# Antibody Fv replacements against a YceI-like protein

The target is a lipid/polyisoprenoid-binding YceI-like domain-containing protein from Bacteroidota.

Target sequence: MEQLRICLGILAWLVFGNTVSGQSHFIARDGMIHFKSDAPLELIEARSEHLSGVLQPESDGFAFSVDIRSFQGFNSPLQREHFNENYLESRRFPRATFTGKIIEDIDFSEPGSYEVRAKGQLEVHGVRQERIIKGRLDIGKDGIRISAAFSVLLEDHQISIPQIVYQKIAEEILVDLNINLRPLEAK

Starting Fv, numbered sequentially along each chain: VH: EVQLVESGGGLVQPGGSLRLSCAASGFNLYLDDMNWVRQAPGKGLEWVGQIKSILDEGTTHYAESVKGRFTISRDDSKNSLYLQMNSLKTEDTAVYYCAREDLTTSIPSDYWGQGTTVTVSS VL: DIVMTQTPLSLSVTPGQPASISCKSSQSLLKDGEYSLLNWVLQKPGQSPQRLIYEVSYRFSGVPDRFSGSGSGTDFTLKISRVEAEDVGVYYCMQDLDNITFGQGTKLEIK

Backbone model:
Amino acid sequence: MEQLRICLGILAWLVFGNTVSGQSHFIARDGMIHFKSDAPLELIEARSEHLSGVLQPESDGFAFSVDIRSFQGFNSPLQREHFNENYLESRRFPRATFTGKIIEDIDFSEPGSYEVRAKGQLEVHGVRQERIIKGRLDIGKDGIRISAAFSVLLEDHQISIPQIVYQKIAEEILVDLNINLRPLEAK
Amino acid sequence: EVQLVESGGGLVQPGGSLRLSCAASGFNLYLDDMNWVRQAPGKGLEWVGQIKSILDEGTTHYAESVKGRFTISRDDSKNSLYLQMNSLKTEDTAVYYCAREDLTTSIPSDYWGQGTTVTVSS
Amino acid sequence: DIVMTQTPLSLSVTPGQPASISCKSSQSLLKDGEYSLLNWVLQKPGQSPQRLIYEVSYRFSGVPDRFSGSGSGTDFTLKISRVEAEDVGVYYCMQDLDNITFGQGTKLEIK
């Protein structure tokens, strides 16, 4: 009798306390994204710890964004400067984004590891490309961990490689990311 | 395709309240930073406040002239932005615009509504 | 608050001639020592405002290349290389480093 009363009280509280917004979102601003240019004469790597993301389970919708100027690493400060000023033109195109929907029907209330395909618009250097990117969702009690690895062709995003550095910058850029999305706190 | 339409302006007496709406179409409003900007008759532009995208947890910021009297909110189910104006003063008389910065594209973009007029007069 | 001061407050220009508008901020608009958060906004007669330029010198999509911005720190300039009839309106500089503030506006008219 007491255990049943406690369960009914908890259930009633959950119903009243959690219905204010009517929406549940998972967000983060501290995701990791890393890219690699593996060319014959030079390996270039950079990483950002500021990948932002939102996932709306009700619609299977997502949006991810990174400020191009937040990438660190490179083989020198001059190389980072060229990345921002000459290749990505980050003052003109400050963000790279990927927005779209998850193809698979995922029950986000069920913990587990799921392999998914994200269909969306990848925008880099002001150029949109429709992509289907494979990723992994690890759904747990504390949130959703997302990981993915994919490639980006510089030509698809109109990023020119000067002939003098042709052997030092790869046309195909390898990208990997990891982000832990947490529920937006209700107050 | 992207549109912002303000409404809810009108005549109100000092000390009164008014709620402005900004209806969005062609995009999901909660993914963007949204601003209110006003322009008194014959005067320049004045920023009123901002609500940040859900990625910044929807935090709000206000101009000192309206802080404590105005509240910005949004309703995702109606894709609408609101400005609740309380304790109105004659100096709040203005055309009120909502403005959007699109955070889902790599190209900075700028969108404004047509404005709605608020007159605070006795 | 960061105060934005424009000069001149009114400008009358013969079509085809250049125009220049100055904007001064009460403190540096540099973010992280790398770039200044200075914008230019145009309000044409009877219309809503529209931003022309961000980060001092970068044009928004659809803004003609006769509009150019320059400056650093606290001193900024908008130039129109060849004024056209459609350029009439009020021009505002706007900072977005610490909240948002506008200059007083510069009214551009055709002679």
């Amino acid at each position: 009798m007491e255990q049943l009363r406690i369960c009914l009280g908890i259930l009633a509280w959950l119903v009243f306390g959690n219905t204010v917004s009517g929406q549940s979102h998972f967000i983060a601003r501290d995701g990791m994204i890393h890219f690699k240019s593996d060319a014959p004469l030079e390996l270039i790597e950079a990483r950002s710890e500021h990948l932002s993301g939102v996932l709306q389970p009700e619609s299977d919708g997502f949006a991810f964004s990174v400020d191009i100027r937040s990438f660190q690493g490179f083989n020198s400060p001059l190389q980072r400067e060229h990345f921002n000023e000459n290749y990505l033109e980050s003052r003109r195109f400050p963000r790279a984004t990927f927005t779209g929907k998850i193809i698979e029907d995922i029950d986000f209330s069920e913990p587990g590891s799921y392999e998914v395909r994200a269909k969306g618009q990848l925008e880099v250097h002001g150029v949109r490309q429709e992509r289907i990117i494979k990723g992994r969702l690890d759904i747990g009690k504390d949130g959703i961990r997302i990981s993915a690895a994919f490639s980006v062709l510089l030509e698809d995003h109109q990023i020119s490689i000067p002939q003098i550095v042709y052997q030092k910058i790869a046309e195909e850029i390898l990208v990997d990311l990891n982000i832990n999305l947490r529920p937006l706190e209700a107050k | 395709e992207v549109q912002l339409v303000e409404s809810g302006g009108g005549l109100v007496q000092p000390g009164g309240s008014l709620r402005l709406s900004c209806a969005a179409s062609g995009f999901n409003l909660y993914l963007d930073d949204m601003n209110w900007v006003r322009q008194a008759p014959g005067k320049g532009l004045e920023w009123v406040g901002q609500i940040k995208s859900i990625l910044d947890e929807g935090t709000t910021h206000y101009a000192e002239s309206v802080k404590g009297r105005f509240t910005i909110s949004r309703d995702d189910s109606k894709n609408s932005l609101y400005l609740q104006m309380n304790s109105l003063k004659t100096e709040d008389t203005a055309v009120y615009y909502c403005a959007r910065e699109d955070l889902t594209t790599s190209i900075p973009s700028d969108y404004w509504g047509q404005g709605t007029t608020v007159t605070v007069s006795s | 608050d960061i105060v934005m001061t424009q000069t001149p407050l009114s400008l009358s220009v013969t079509p085809g001639q250049p125009a220049s508008i100055s904007c001064k901020s009460s403190q540096s608009l540099l973010k992280d020592g790398e770039y200044s958060l200075l914008n230019w906004v145009l309000q044409k007669p009877g219309q809503s405002p529209q931003r022309l330029i961000y980060e001092v010198s970068y044009r928004f999509s659809g803004v003609p290349d006769r509009f150019s911005g320059s400056g650093s720190g606290t001193d900024f300039t908008l130039k129109i290389s060849r004024v056209e009839a459609e350029d009439v309106g009020v021009y505002y500089c706007m900072q977005d480093l610490d909240n948002i503030t506008f200059g007083q506006g510069t009214k551009l008219e055709i002679k």

All structures and binding outcomes here are computed predictions, with nothing measured experimentally.

## Heavy-chain D102->Q and I107->N

With heavy-chain D102->Q and I107->N, both in CDR-H3, interaction with the target is predicted to be disfavoured relative to the start. D102 makes a backbone hydrogen bond to target R95, and I107 rests against target F93 and G126.

The mutant has no reliable pose to inspect. A polar asparagine may suit the F93 ring poorly, but the two replacements cannot be judged separately. The start remains the working design.

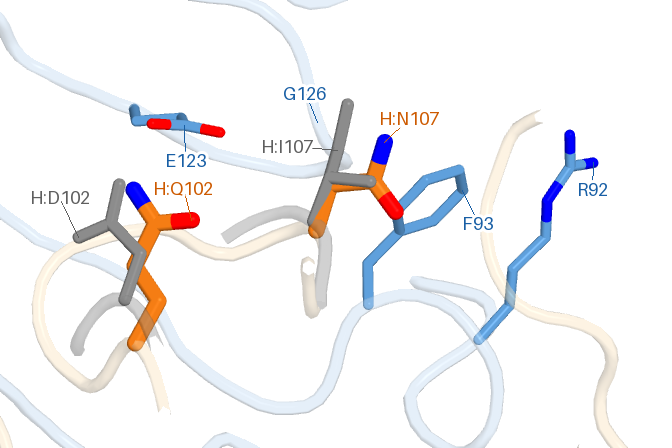
Heavy-chain D102->Q and I107->N with target R92, F93, E123 and G126, showing old side chains in gray, new ones in orange and target residues in blue. Only one of the repeated predictions is pictured each time, with dashes for its possible hydrogen bonds; the description keeps to bonds found in a majority of the models.

## Light-chain Y58->R

In short, the prediction for light-chain Y58->R is much worse. In the working design, this CDR-L2 tyrosine lies against R91 and R92 in a target loop. The mutant cannot be placed with confidence, plausibly because it trades an aromatic face for a positive charge beside two arginines. Y58 stays.

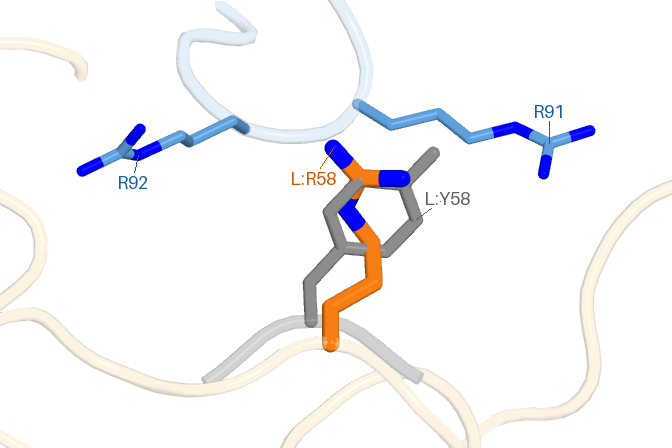
Light-chain Y58->R with target R91 and R92.

## Heavy-chain D102->A

Heavy-chain D102->A increases predicted affinity relative to the working design. Alanine keeps the backbone hydrogen bond to target R95, so the contacts do not explain the gain. One possibility is that the aspartate pays a cost for shedding water without earning a salt bridge. A102 enters the working design.

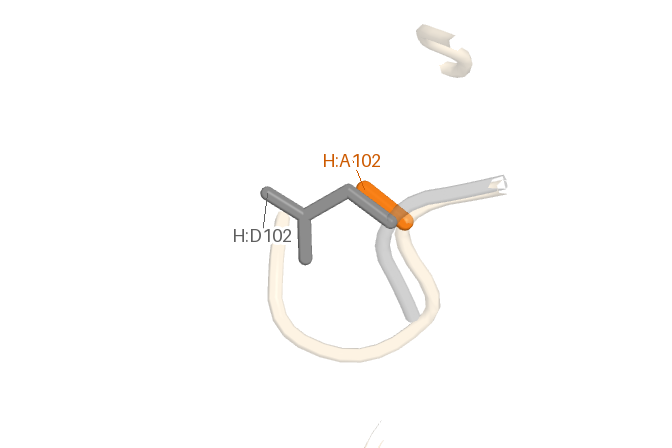
Heavy-chain D102->A, with no target residue near enough to draw.

## Heavy-chain S106->W

The modelled affinity of heavy-chain S106->W appears far lower than that of the working design. This CDR-H3 serine fits against target E123 and hydrogen bonds to it through the backbone, while also bonding to the backbone of target G126. Tryptophan yields no dependable pose and is probably too bulky for this close polar fit. S106 is retained.

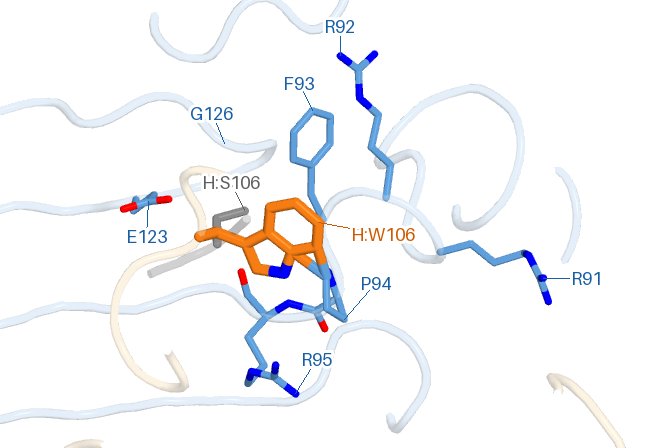
Heavy-chain S106->W with target R91 through R95, E123 and G126.

## Light-chain Y54->Q and E55->W

The computed interface with light-chain Y54->Q and E55->W is likely far worse than that of the working design. Framework residue Y54 hydrogen bonds to the backbone of target R91 and R92, while E55 in CDR-L2 forms salt bridges with target R69 and R91.

The mutant's placement is uncertain. Tryptophan cannot supply the negative charge and glutamine may lack tyrosine's reach, so either could contribute. Neither is kept.

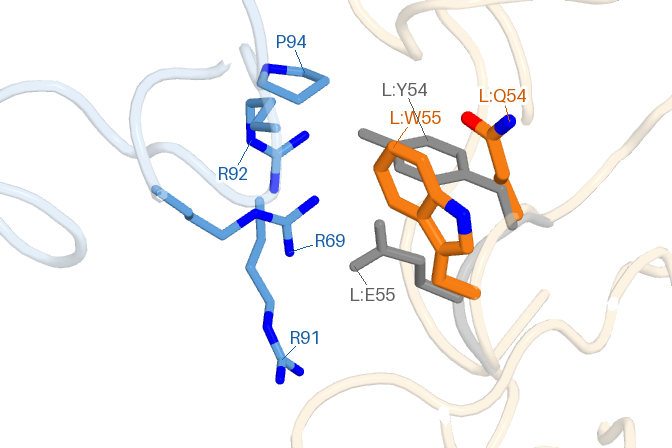
Light-chain Y54->Q and E55->W laid onto the earlier design's pose, with target R69, R91, R92 and P94.

## Heavy-chain T104->M

Once heavy-chain T104->M is in the sequence, affinity is expected to be much higher. Threonine at this CDR-H3 position makes a backbone hydrogen bond to target T97 and touches target T99. Methionine spreads across target A63, S65, T97 and T99, all in strands. These small residues seem to leave room for a long, flexible, nonpolar side chain to cover more of the sheet. M104 joins the working design.

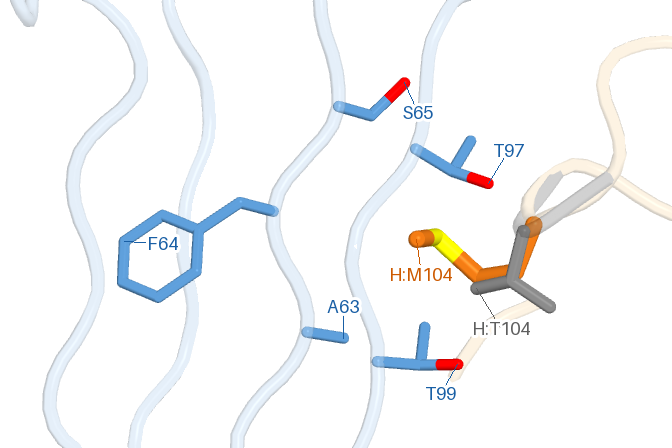
Heavy-chain T104->M with target A63, F64, S65, T97 and T99.

## Light-chain E34->Q and E55->D

Under light-chain E34->Q and E55->D, binding is predicted to be less favoured. E34 in CDR-L1 only grazes target R80, whereas E55 has salt bridges to target R69 and R91 and a backbone hydrogen bond to R91. Neither new residue holds a steady contact. Light-chain Y35 and Y58 also lose their packing against target R69 and R92, respectively, and heavy-chain M104 exchanges packing on target T97 for a backbone hydrogen bond.

Aspartate keeps the charge but may be too short, although E34->Q could share the blame. Both glutamates stay.

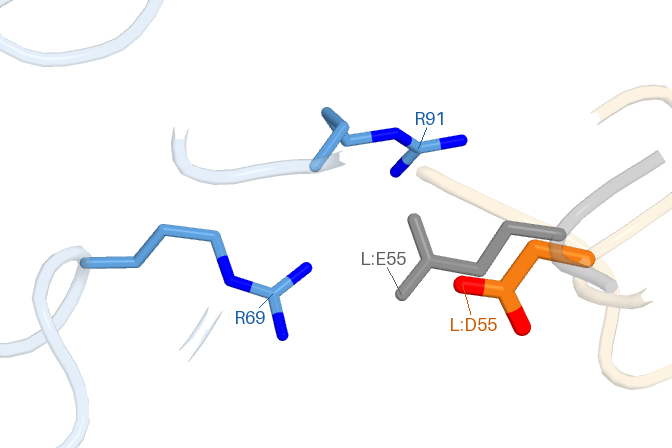
Light-chain E55->D with target R69 and R91.

## Heavy-chain T105->S

In a word, the prediction for heavy-chain T105->S is neutral. This CDR-H3 threonine makes a backbone hydrogen bond to target R95, while serine only brushes target R95, T97 and E123. The lighter contact carries no evident cost, suggesting that threonine's methyl group matters little. The working design keeps T105.

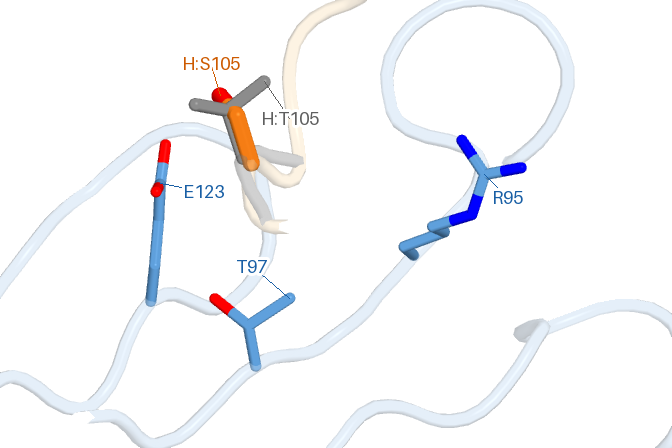
Heavy-chain T105->S with target R95, T97 and E123.

## Heavy-chain L103->Y

Heavy-chain L103->Y, in CDR-H3, decreases computed affinity relative to the working design. Tyrosine preserves the backbone hydrogen bond to target R95, adds packing against it and hydrogen bonds to target S52. Heavy-chain E57 also gains contact with target L184.

However, light-chain Y54 loses its bond to the target R92 backbone. Accommodating the ring may shift the Fv enough to outweigh the added contacts. L103 remains.

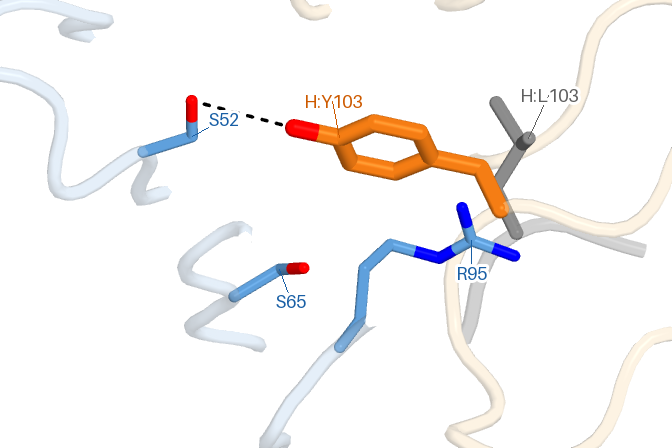
Heavy-chain L103->Y with target S52, S65 and R95.

## Heavy-chain D56->P

Heavy-chain D56->P appears to put predicted affinity far below that of the working design. The CDR-H2 aspartate forms a salt bridge with target R29, which proline hardly reaches. Heavy-chain L31 also loses contact with target A63, and heavy-chain S106 loses a hydrogen bond to target E123.

New hydrogen bonds from heavy-chain Y30 to target H25 and from S106 to the target R95 backbone do not compensate. Lost charge pairing and a constrained loop are both plausible causes, and D56 stays.

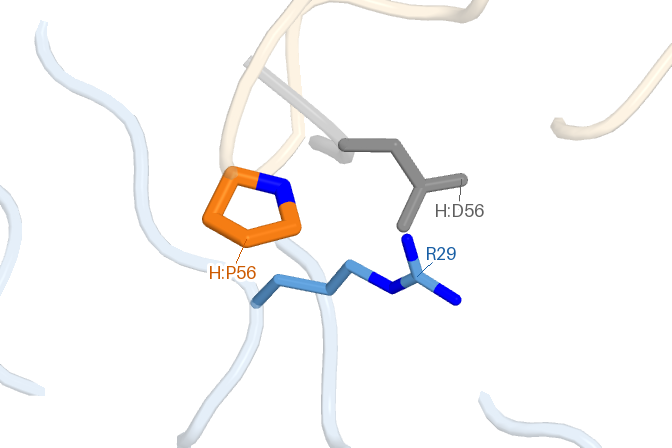
Heavy-chain D56->P with target R29, the old binder laid onto the new pose.

## Heavy-chain I107->Y

The modelled interface with heavy-chain I107->Y is likely about as good as that of the working design. Both side chains sit against target F93 and G126, so there seems to be room for a ring.

Heavy-chain M104 and S106 gain backbone hydrogen bonds to target T97 and R95, respectively, and heavy-chain E57 meets target L184. Light-chain Y54 loses its bond to the target R91 backbone. These shifts may cancel, and I107 is retained.

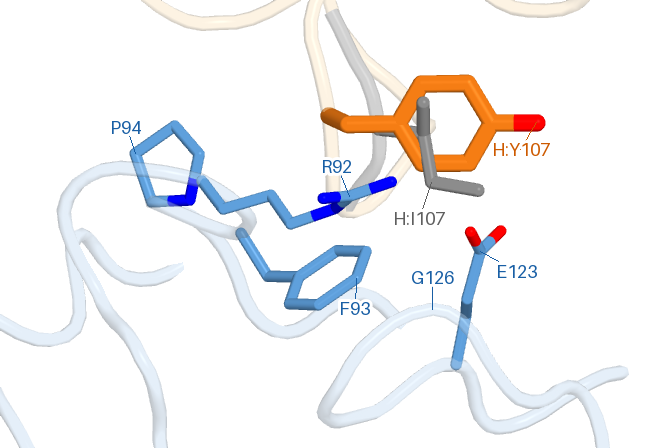
Heavy-chain I107->Y with target R92, F93, P94, E123 and G126.

## Heavy-chain I54->L and A102->V

Once heavy-chain I54->L and A102->V are in place, affinity is expected to be lower. Leucine in CDR-H2 keeps isoleucine's contacts with target H25 and L184, and valine keeps the backbone hydrogen bond to target R95.

Elsewhere, heavy-chain T105 loses its backbone bond to R95, while heavy-chain E57 gains contact with target R29. Altered shape at either site might nudge the loops, but the cause is unresolved. Neither replacement is adopted.

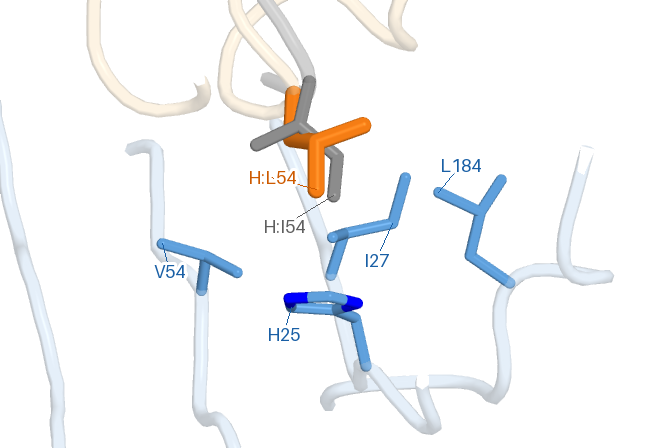
Heavy-chain I54->L with target H25, I27, V54 and L184.

## Heavy-chain N28->K and L55->A

With heavy-chain N28->K and L55->A, interaction with the target is predicted to be more favoured. Position 28 in CDR-H1 has no stable target contact before or after. L55 in CDR-H2 lies against target S52, G53 and V54, whereas alanine only skims target I27, A28, R29 and V54.

Heavy-chain L31 now packs against target V54, so the smaller residue may let the neighbouring loop settle closer. Neither replacement can be credited alone, and both enter the working design.

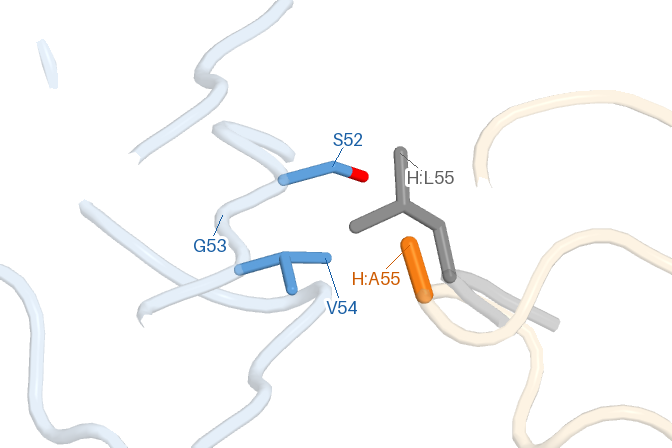
Heavy-chain L55->A with target S52, G53 and V54.

## Heavy-chain L103->H

Summed up in a word, the prediction for heavy-chain L103->H is worse. The backbone hydrogen bond to target R95 persists, and the contacts offer no explanation. Together with the tyrosine mutant, this suggests that a ring bearing polar groups suits the position less well than leucine, which stays.

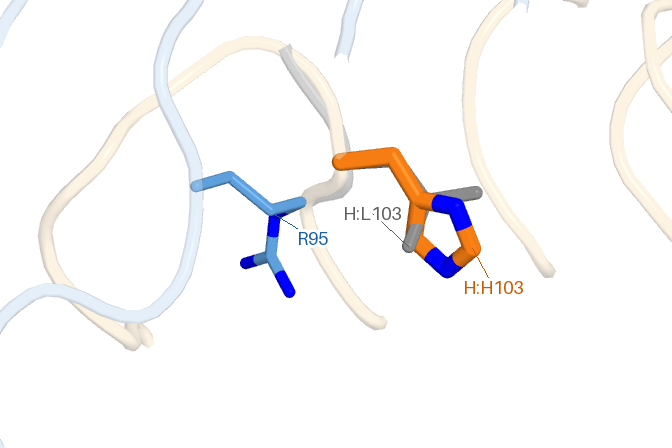
Heavy-chain L103->H with target R95.

## Heavy-chain I54->Q

Heavy-chain I54->Q sharply decreases predicted affinity relative to the working design. Isoleucine nestles against target H25, V54 and L184, while glutamine makes only glancing contact with target H25, I27 and L184. Heavy-chain T105 also loses a hydrogen bond to target E123. A polar amide is probably a poor match for this largely nonpolar patch, and I54 is kept.

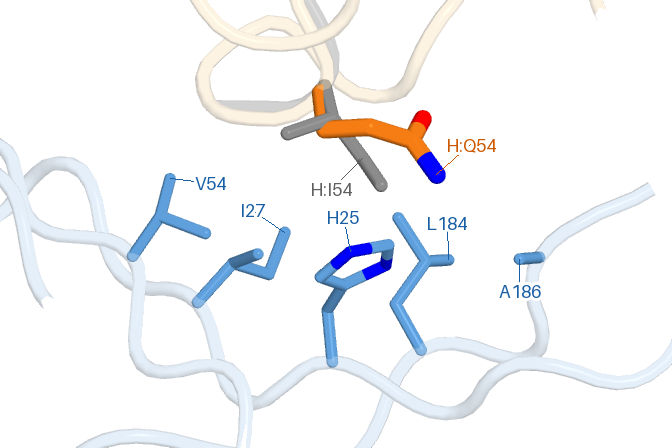
Heavy-chain I54->Q with target H25, I27, V54, L184 and A186.

## The design with heavy-chain N28->K, L55->A, D102->A and T104->M

The best design of the series carries these four replacements and an unchanged light chain. It is predicted to bind far better than the start, with a confidently modelled interface.

Final sequence: VH: EVQLVESGGGLVQPGGSLRLSCAASGFKLYLDDMNWVRQAPGKGLEWVGQIKSIADEGTTHYAESVKGRFTISRDDSKNSLYLQMNSLKTEDTAVYYCAREALMTSIPSDYWGQGTTVTVSS VL: DIVMTQTPLSLSVTPGQPASISCKSSQSLLKDGEYSLLNWVLQKPGQSPQRLIYEVSYRFSGVPDRFSGSGSGTDFTLKISRVEAEDVGVYYCMQDLDNITFGQGTKLEIK

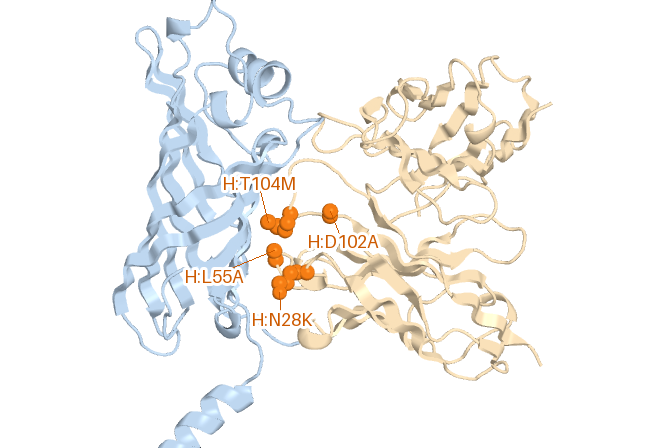
The whole final complex, with the target pale blue, the binder pale orange and side chains that differ from the start as orange spheres.

In heavy-chain CDR-H3, the predictions favour backbone hydrogen bonding to target R95, with methionine at 104 covering target A63, F64, S65, T97 and T99. They prefer alanine to aspartate at 102, leucine at 103, and a small polar serine at 106 beside target E123. Position 105 accepts threonine or serine, and 107 accepts isoleucine or tyrosine against target F93.

In heavy-chain CDR-H2, they favour nonpolar isoleucine at 54 and an acidic residue at 56 facing target R29. Alanine at 55 is supported only together with heavy-chain K28. On the light chain, they favour meeting target R69, R91 and R92 with glutamate at 55 and tyrosines at 54 and 58, although only 58 is tested alone.

The predictions argue against a positive charge at light-chain 58 and, on the heavy chain, against polar rings at 103, bulk at 106, an amide at 54 and proline at 56.